The starting design was a 63-residue, three-helix minibinder that lay with its second helix across the MreB/Mbl protein of Enterocloster, while the first and third helices supported the edges of the interface. Structures and outcomes were computed, not measured, so every verdict on binding is a prediction from a modelled interface.

Target sequence: MVENKLINGYEPALIRLYGARDSVEITEQMAVALCGDRILALGREALQLAQDPVAEQMEKLVEIVSPLKDGVVANYELAAKVFRYFVRKCCRRHLFFKPRIAVCVPLTLTKVERKVYEDVFYQVGAKKVLVVESAMDQAMAGLPAEYGMVVGIFPQPRNGR

Starting binder: MEKNIETAPEAIALLEEAREKIAEKYGDKAAHSLAIFDRIRELLRETGSIDGFKDKLEEFINS

The two are predicted to dock like this:
């Protein structure tokens, strides 16, 4: 696993999800709080730990990491678990349906890196996955109506580019 | 001497002691940290094992 120490490192990628059926929009962050091999918290909840006054003391017990690095999947199994949490949060009333998901990824990804995103979202439980390099608002406007969820991946590079 | 944690009940007891001290000192300002203690306790009770926690628990308790 590639470790990214978030307290003193890069911000985790911002993840936006739009569920078309209920017009639900969620913003999350690609972060995981770990104790050894065990997941203790996901997303924004994991990052909130760093805001507590005891955060330095807690570093001995809990690591905060991101399964993405510069918008690229660095830890496949962790990424799948976090995205599953986000997807379920976005469409929990429809747990019996496998959503069709469009994933908007950074233009900097190679073909292999895009394929990994496709594989991750199938593991999450998507019925169909479409990986696009366009902006999220363009994807939402141009997608066939059958794609009921759009996920945008927004890396937060160190220099703000 | 540094503490060596071998069982889930031992771990739960030590973590509850640490949790109580943090709650007493910081109250709601440490809410996210307190929730982490609660989550670890739940996992320890569900599995009955410190596997996957042992090194981090010992490191934390002995710091």

On the binder's second helix, Ile36, Phe37 and Ile40 covered a hydrophobic patch formed by target Leu40, Leu49, Met58 and Leu61, and His32 and Ser33 hydrogen-bonded to target Asp52. Ile22 and Tyr26 of the first helix rested on target Val54. Phe53, in a binder loop, lay against target Cys35 and Arg38, and Phe60 of the third helix met target Gln57, Lys60 and Leu61. Each candidate mutated the best binder so far, the parent sequence.

The first candidate combined Ala30→Asn, Arg39→Ser and Phe60→Asn, and predicted affinity fell sharply. No reliable pose emerged. Arg39 had leaned on target Leu40 and Phe60 on target Leu61, so small polar replacements plausibly left nonpolar surface uncovered.

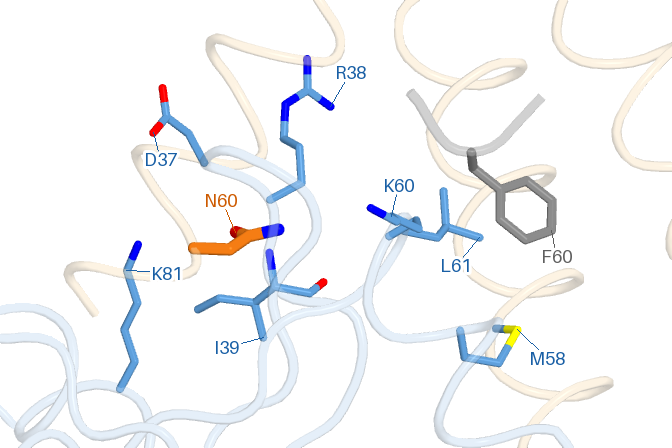
Phe60→Asn overlaid on the parent's pose, with the old side chain gray, the new one orange, and target residues including Met58, Lys60 and Leu61 blue. Each close-up shows one of several predicted models, with close polar atoms joined by dashes; the discussion ignores those that don't recur across predictions.

Ala30→Ser, Ile40→Asp and Leu43→Phe together scored far below the parent sequence. The complex could not be placed with confidence. Aspartate is a reasonable suspect, since a carboxylate between target Leu40 and Leu61 would shed water without finding a partner, but it was not tested alone.

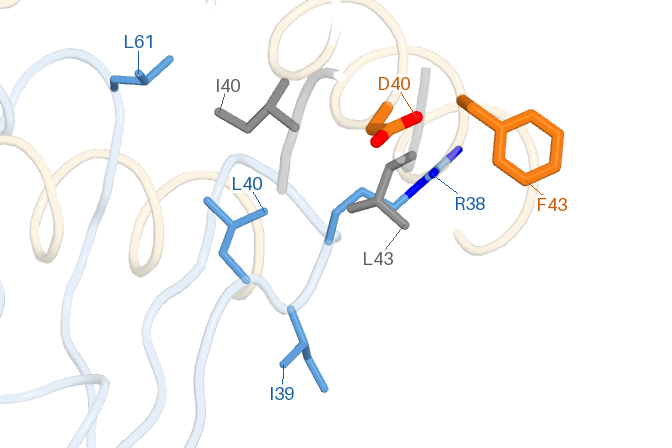
Ile40→Asp and Leu43→Phe overlaid on the parent's pose, near target Arg38, Leu40 and Leu61.

Ile22→Val, Arg39→Asn and Phe60→Tyr were predicted to impair binding severely. The shorter valine let go of target Val54, and tyrosine kept target Lys60 and Leu61 but lost Gln57. Asn39 hydrogen-bonded to the backbone of target Leu40, apparently too little to repay the lost packing.

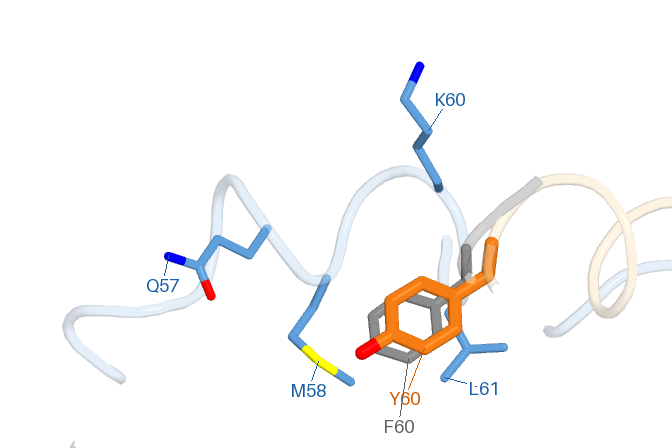
Phe60→Tyr beside target Gln57, Lys60 and Leu61.

With Tyr26→Asp alone, predicted affinity fell. The ring had covered target Pro53 and Val54, whereas aspartate reached only the valine, and binder His32 also lost its hydrogen bond to target Gln48. Aromatic faces stack well on proline, which a small carboxylate probably could not imitate.

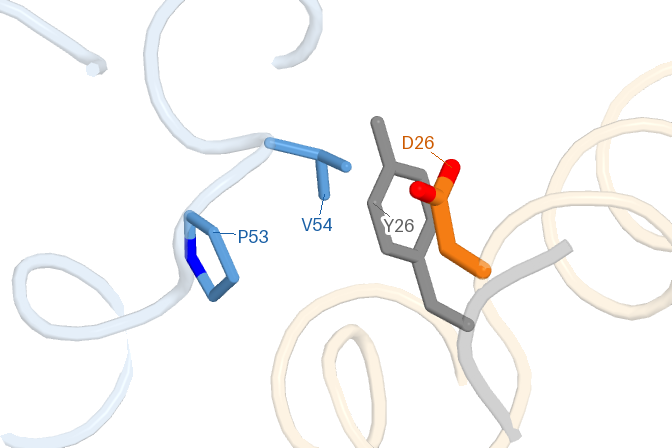
Tyr26→Asp beside target Pro53 and Val54.

Ile40→Val scored below the parent sequence. Isoleucine had bridged target Leu40 and Leu61; valine, one carbon smaller, touched only target Leu40. The position seemed to need reach as well as hydrophobicity.

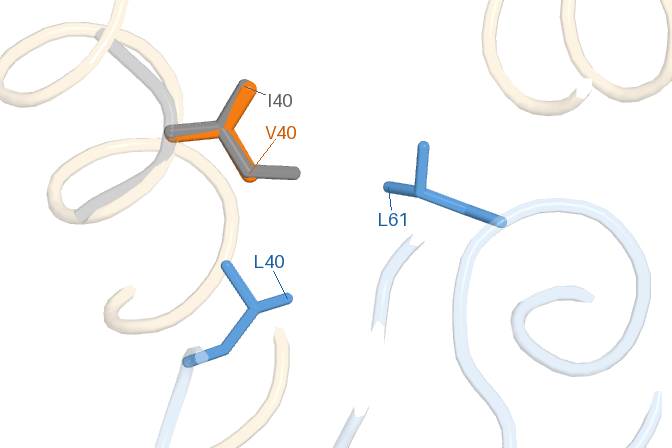
Ile40→Val with target Leu40 and Leu61.

A candidate carrying Ala30→Ser, Ala31→Lys and Ile36→Leu showed a large fall in predicted affinity. Both alanines had been peripheral, while Ile36 had sat among target Leu40, Leu49 and Met58. Leucine's different branching may have fitted poorly, but without a trustworthy pose the cause stayed open.

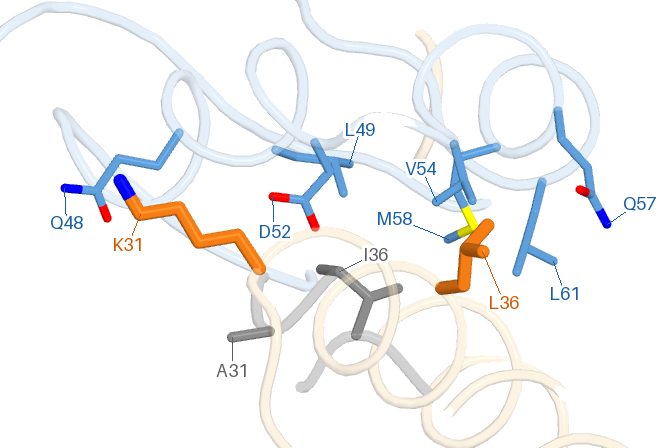
Ile36→Leu and Ala31→Lys overlaid on the parent's pose, near target Leu49, Asp52 and Met58.

Next came Ile22→Met, Phe53→Arg and Glu59→Arg, which scored far below the parent sequence. Methionine kept target Val54. Arg53 formed a salt bridge with target Asp37 but left target Arg38, which also lost its hydrogen bond to the backbone of binder Asp51, and Arg59 only grazed target Lys60. Positive charges beside the target's arginine and lysine may have cost more than the new pairing returned.

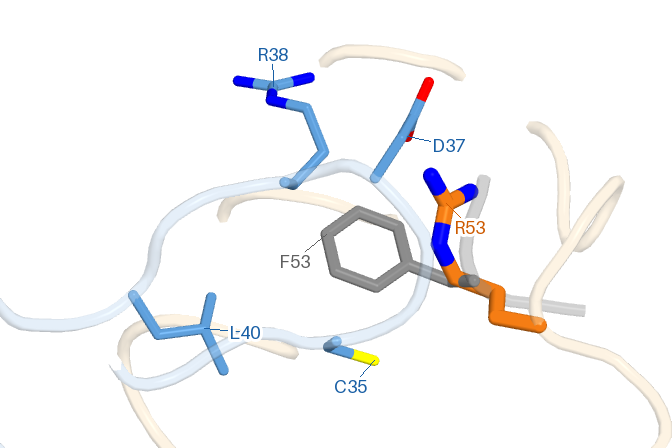
Phe53→Arg with target Cys35, Asp37 and Arg38.

Predicted affinity dropped steeply with Tyr26→Trp, Arg39→Ile and Glu59→Tyr. The original residues had rested on target Pro53 and Val54, Leu40, and Lys60, respectively. No dependable arrangement was found for their more hydrophobic replacements, so the contacts could not say which was responsible.

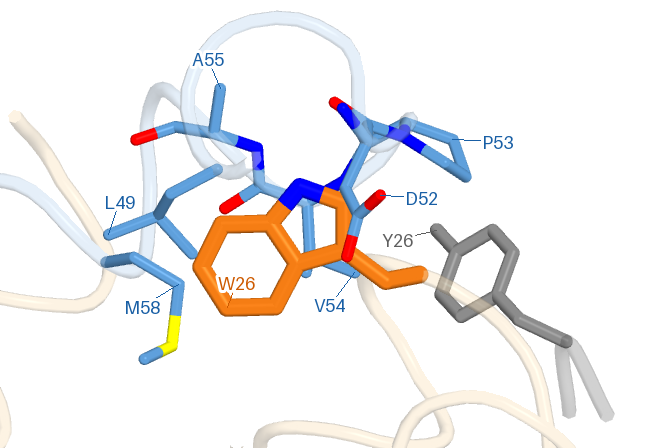
Tyr26→Trp overlaid on the parent's pose, near target Pro53 and Val54.

Ile22→Phe, Phe37→Met and Ile40→Leu were predicted to impair binding. Phe22 extended to target Gln57 and Met58, and the new leucine added target Cys35. However, Met37 failed to hold target Met58 and Leu61 as the ring had, and binder Tyr26 slipped off target Pro53. Gains around the patch seemingly did not offset a gap at its centre.

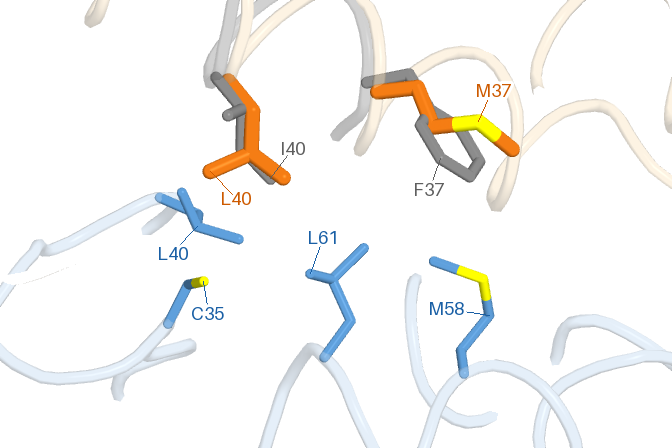
Ile40→Leu and Phe37→Met with target Cys35, Leu40, Met58 and Leu61.

The single mutation Ser33→Ile scored far below the parent sequence. Isoleucine packed more widely, adding target Leu49 and Val54, and the backbone hydrogen bond to target Asp52 survived. The hydroxyl's bond to that aspartate was gone, though, and binder Ile36 lost target Met58. Extra bulk probably crowded the site while depriving the carboxylate of a partner.

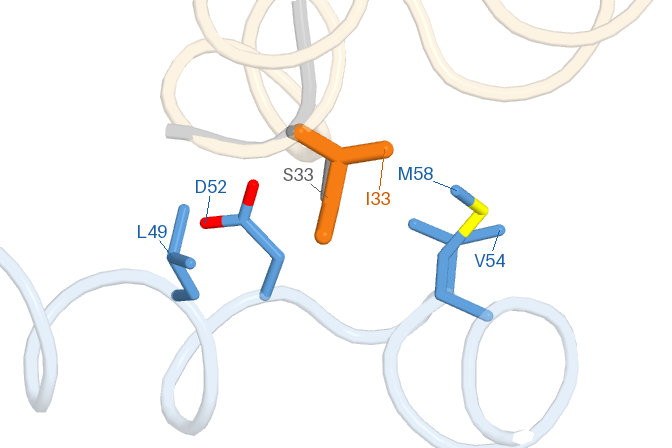
Ser33→Ile among target Leu49, Asp52, Val54 and Met58.

Ile40→Met left predicted affinity essentially unchanged. Methionine spanned target Leu40 and Leu61 as isoleucine had, consistent with the need for reach. The starting design remained the parent sequence.

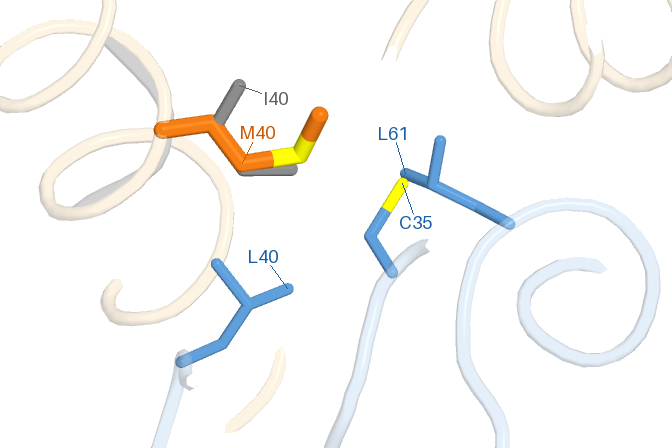
Ile40→Met with target Cys35, Leu40 and Leu61.

With Ala31→Lys, Ile36→Met and Phe53→Val, predicted affinity rose, and this candidate became the parent sequence. Met36 kept target Leu40 and Leu49 and exchanged Met58 for Ala41 and Val62. Val53 retained target Cys35 and Arg38, while Lys31 stayed marginal. Elsewhere, binder Leu15 met target Leu61, and binder Arg39 gained a salt bridge to target Glu45 and a hydrogen bond to the backbone of target Leu40. Flexible methionine may have let the helix settle better, although no mutation was isolated.

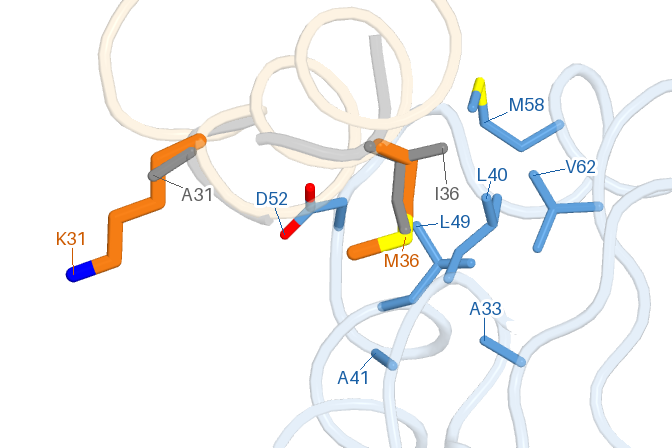
Ile36→Met and Ala31→Lys with target Leu40, Ala41, Leu49, Asp52 and Val62.

Lys29→Gly, Asp51→Asn and Leu57→Phe scored far below this new parent. The Asn51 backbone bonded to target Arg38 and Phe57 reached target Leu61, but glycine largely gave up target Pro53. Binder Leu15 and Met36 also lost target Leu61 and Val62, respectively. Glycine may have loosened the second helix, or the new ring may have displaced its neighbours.

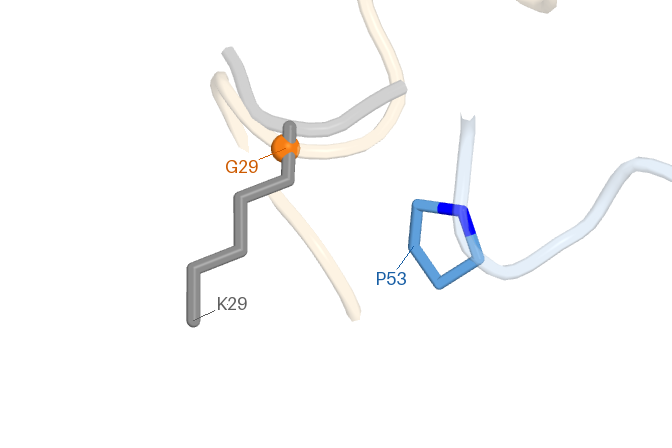
Lys29→Gly beside target Pro53.

His32→Lys was predicted to impair binding. Histidine had hydrogen-bonded to both target Gln48 and Asp52; lysine kept only the glutamine, and packing by binder Leu15, Met36 and Arg39 thinned. The compact ring apparently suited Asp52 better than a complementary charge on a long chain.

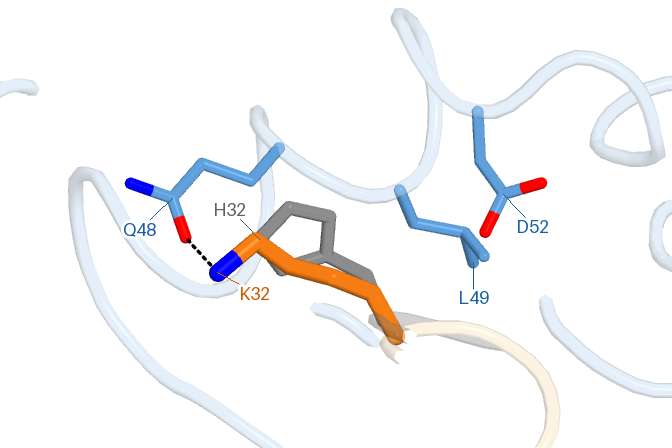
His32→Lys with target Gln48, Leu49 and Asp52.

Glu59→Ala scored above the parent sequence and was carried forward. By now the glutamate only brushed target Lys60, as did alanine. The gains lay nearby: binder Lys56 formed a salt bridge with target Glu63, and binder Phe60 regained target Gln57. Removing an acid one helical turn away may have freed Lys56 to pair across the interface.

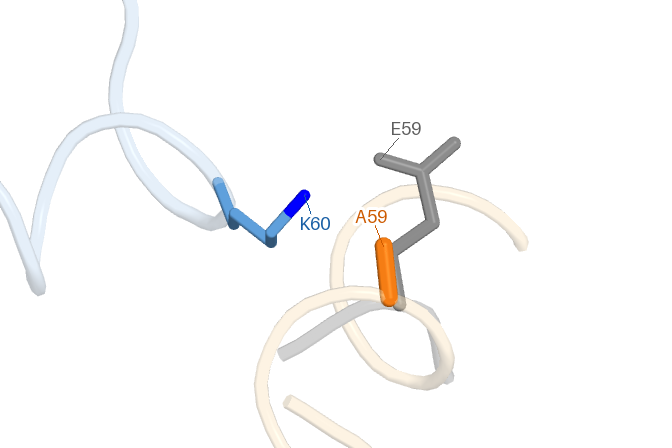
Glu59→Ala beside target Lys60.

On that background, Ile40→Trp, Gly52→Ser and Phe60→Tyr sent predicted affinity sharply down. The pose was uncertain. Tryptophan may have overfilled the space among target Cys35, Leu40 and Leu61, and serine may have disturbed the loop where Gly52 bonded backbone to backbone with target Asp37.

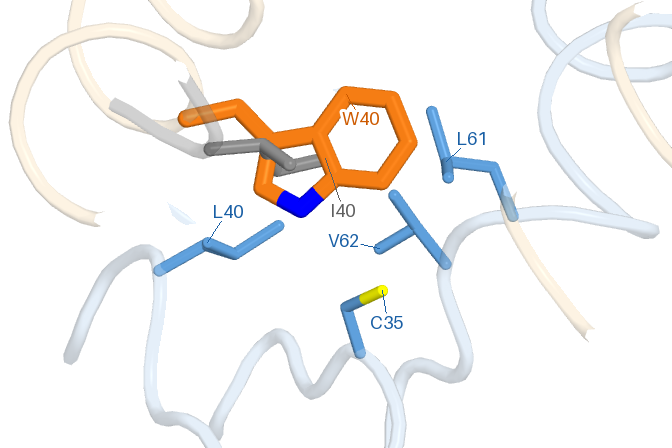
Ile40→Trp with target Cys35, Leu40, Leu61 and Val62.

The combination of Lys31→Arg, His32→Glu and Leu57→Trp scored far below the parent sequence. No convincing complex was modelled. Of the replaced residues only His32 had been closely engaged, and glutamate there would plausibly repel target Asp52.

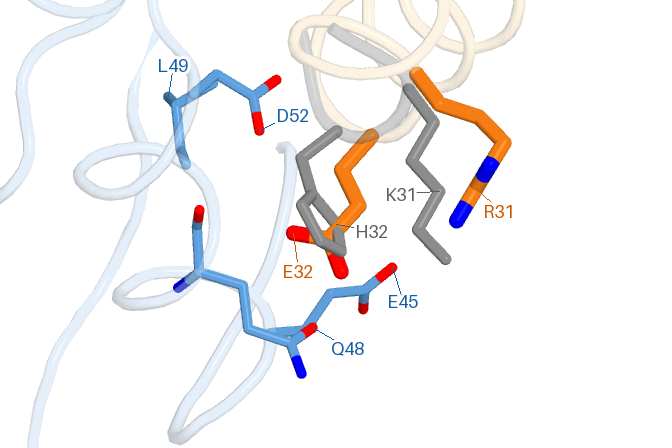
His32→Glu and Lys31→Arg overlaid on the parent's pose, near target Glu45, Gln48 and Asp52.

Tyr26→Gly, Lys29→Leu and Ser33→Asp were predicted to impair binding greatly. Gly26 and Leu29 both lost hold of target Pro53. Asp33 abandoned target Asp52 for the backbone of target Val54, and neighbouring contacts rearranged, as might be expected if the two acids avoided each other.

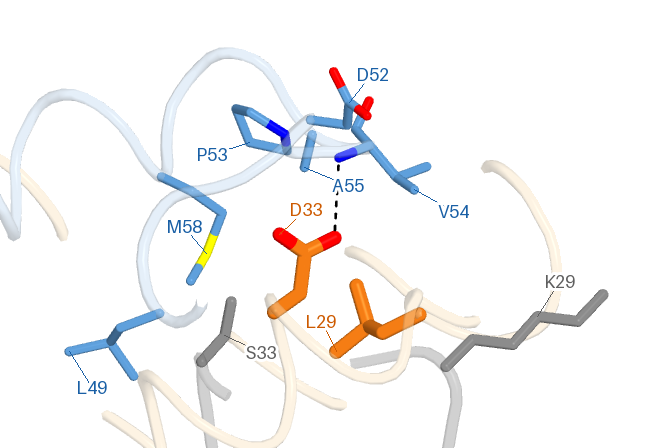
Ser33→Asp and Lys29→Leu with target Asp52, Pro53, Val54 and Met58.

For Ala30→Tyr, Ser33→Leu and Arg39→Phe, predicted affinity fell a long way. The binder found no well-defined placement. Leucine could not replace serine's hydrogen bond to target Asp52, nor phenylalanine the salt bridge to target Glu45, and either loss could have contributed.

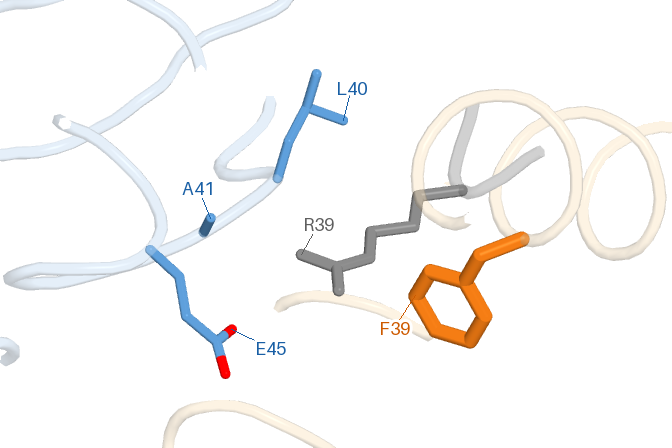
Arg39→Phe with target Leu40, Ala41 and Glu45.

The best design overall carried Ala31→Lys, Ile36→Met, Phe53→Val and Glu59→Ala. It scored above the start and had a confidently modelled interface.

Final binder: MEKNIETAPEAIALLEEAREKIAEKYGDKAKHSLAMFDRIRELLRETGSIDGVKDKLEAFINS

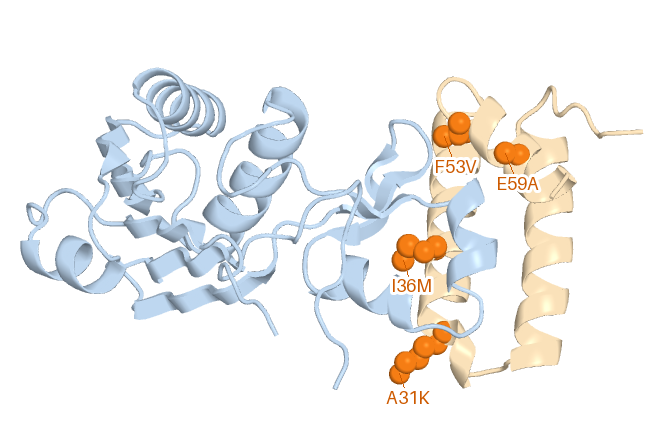
The final complex, with the target pale blue, the binder pale orange, and side chains that differ from the start as orange spheres.

The predictions favored a binder that covered the target's Leu40, Leu49, Met58 and Leu61 patch with well-fitted nonpolar side chains: methionine at binder position 36, phenylalanine at 37, and isoleucine or methionine at 40. Beside that core they favored compact hydrogen-bonding residues, His32 and Ser33, facing target Asp52. Around the rim, the preferred binder placed Tyr26 on target Pro53, Phe60 on target Leu61 and Val53 on target Cys35 and Arg38. It paired Arg39 and Lys56 with target Glu45 and Glu63, and had alanine in place of an acid at 59.

Single mutations argued against shortening binder position 40, replacing the ring at 26 with aspartate, putting lysine at 32 and, most strongly, putting a bulky hydrophobe at 33. Combined mutations warned, less specifically, against acids at 32, 33 or 40, tryptophan at 40 and glycine within the contacting helices. Added contacts generally did not raise predicted affinity when they came at the expense of the central packing or the hydrogen bonds to target Asp52.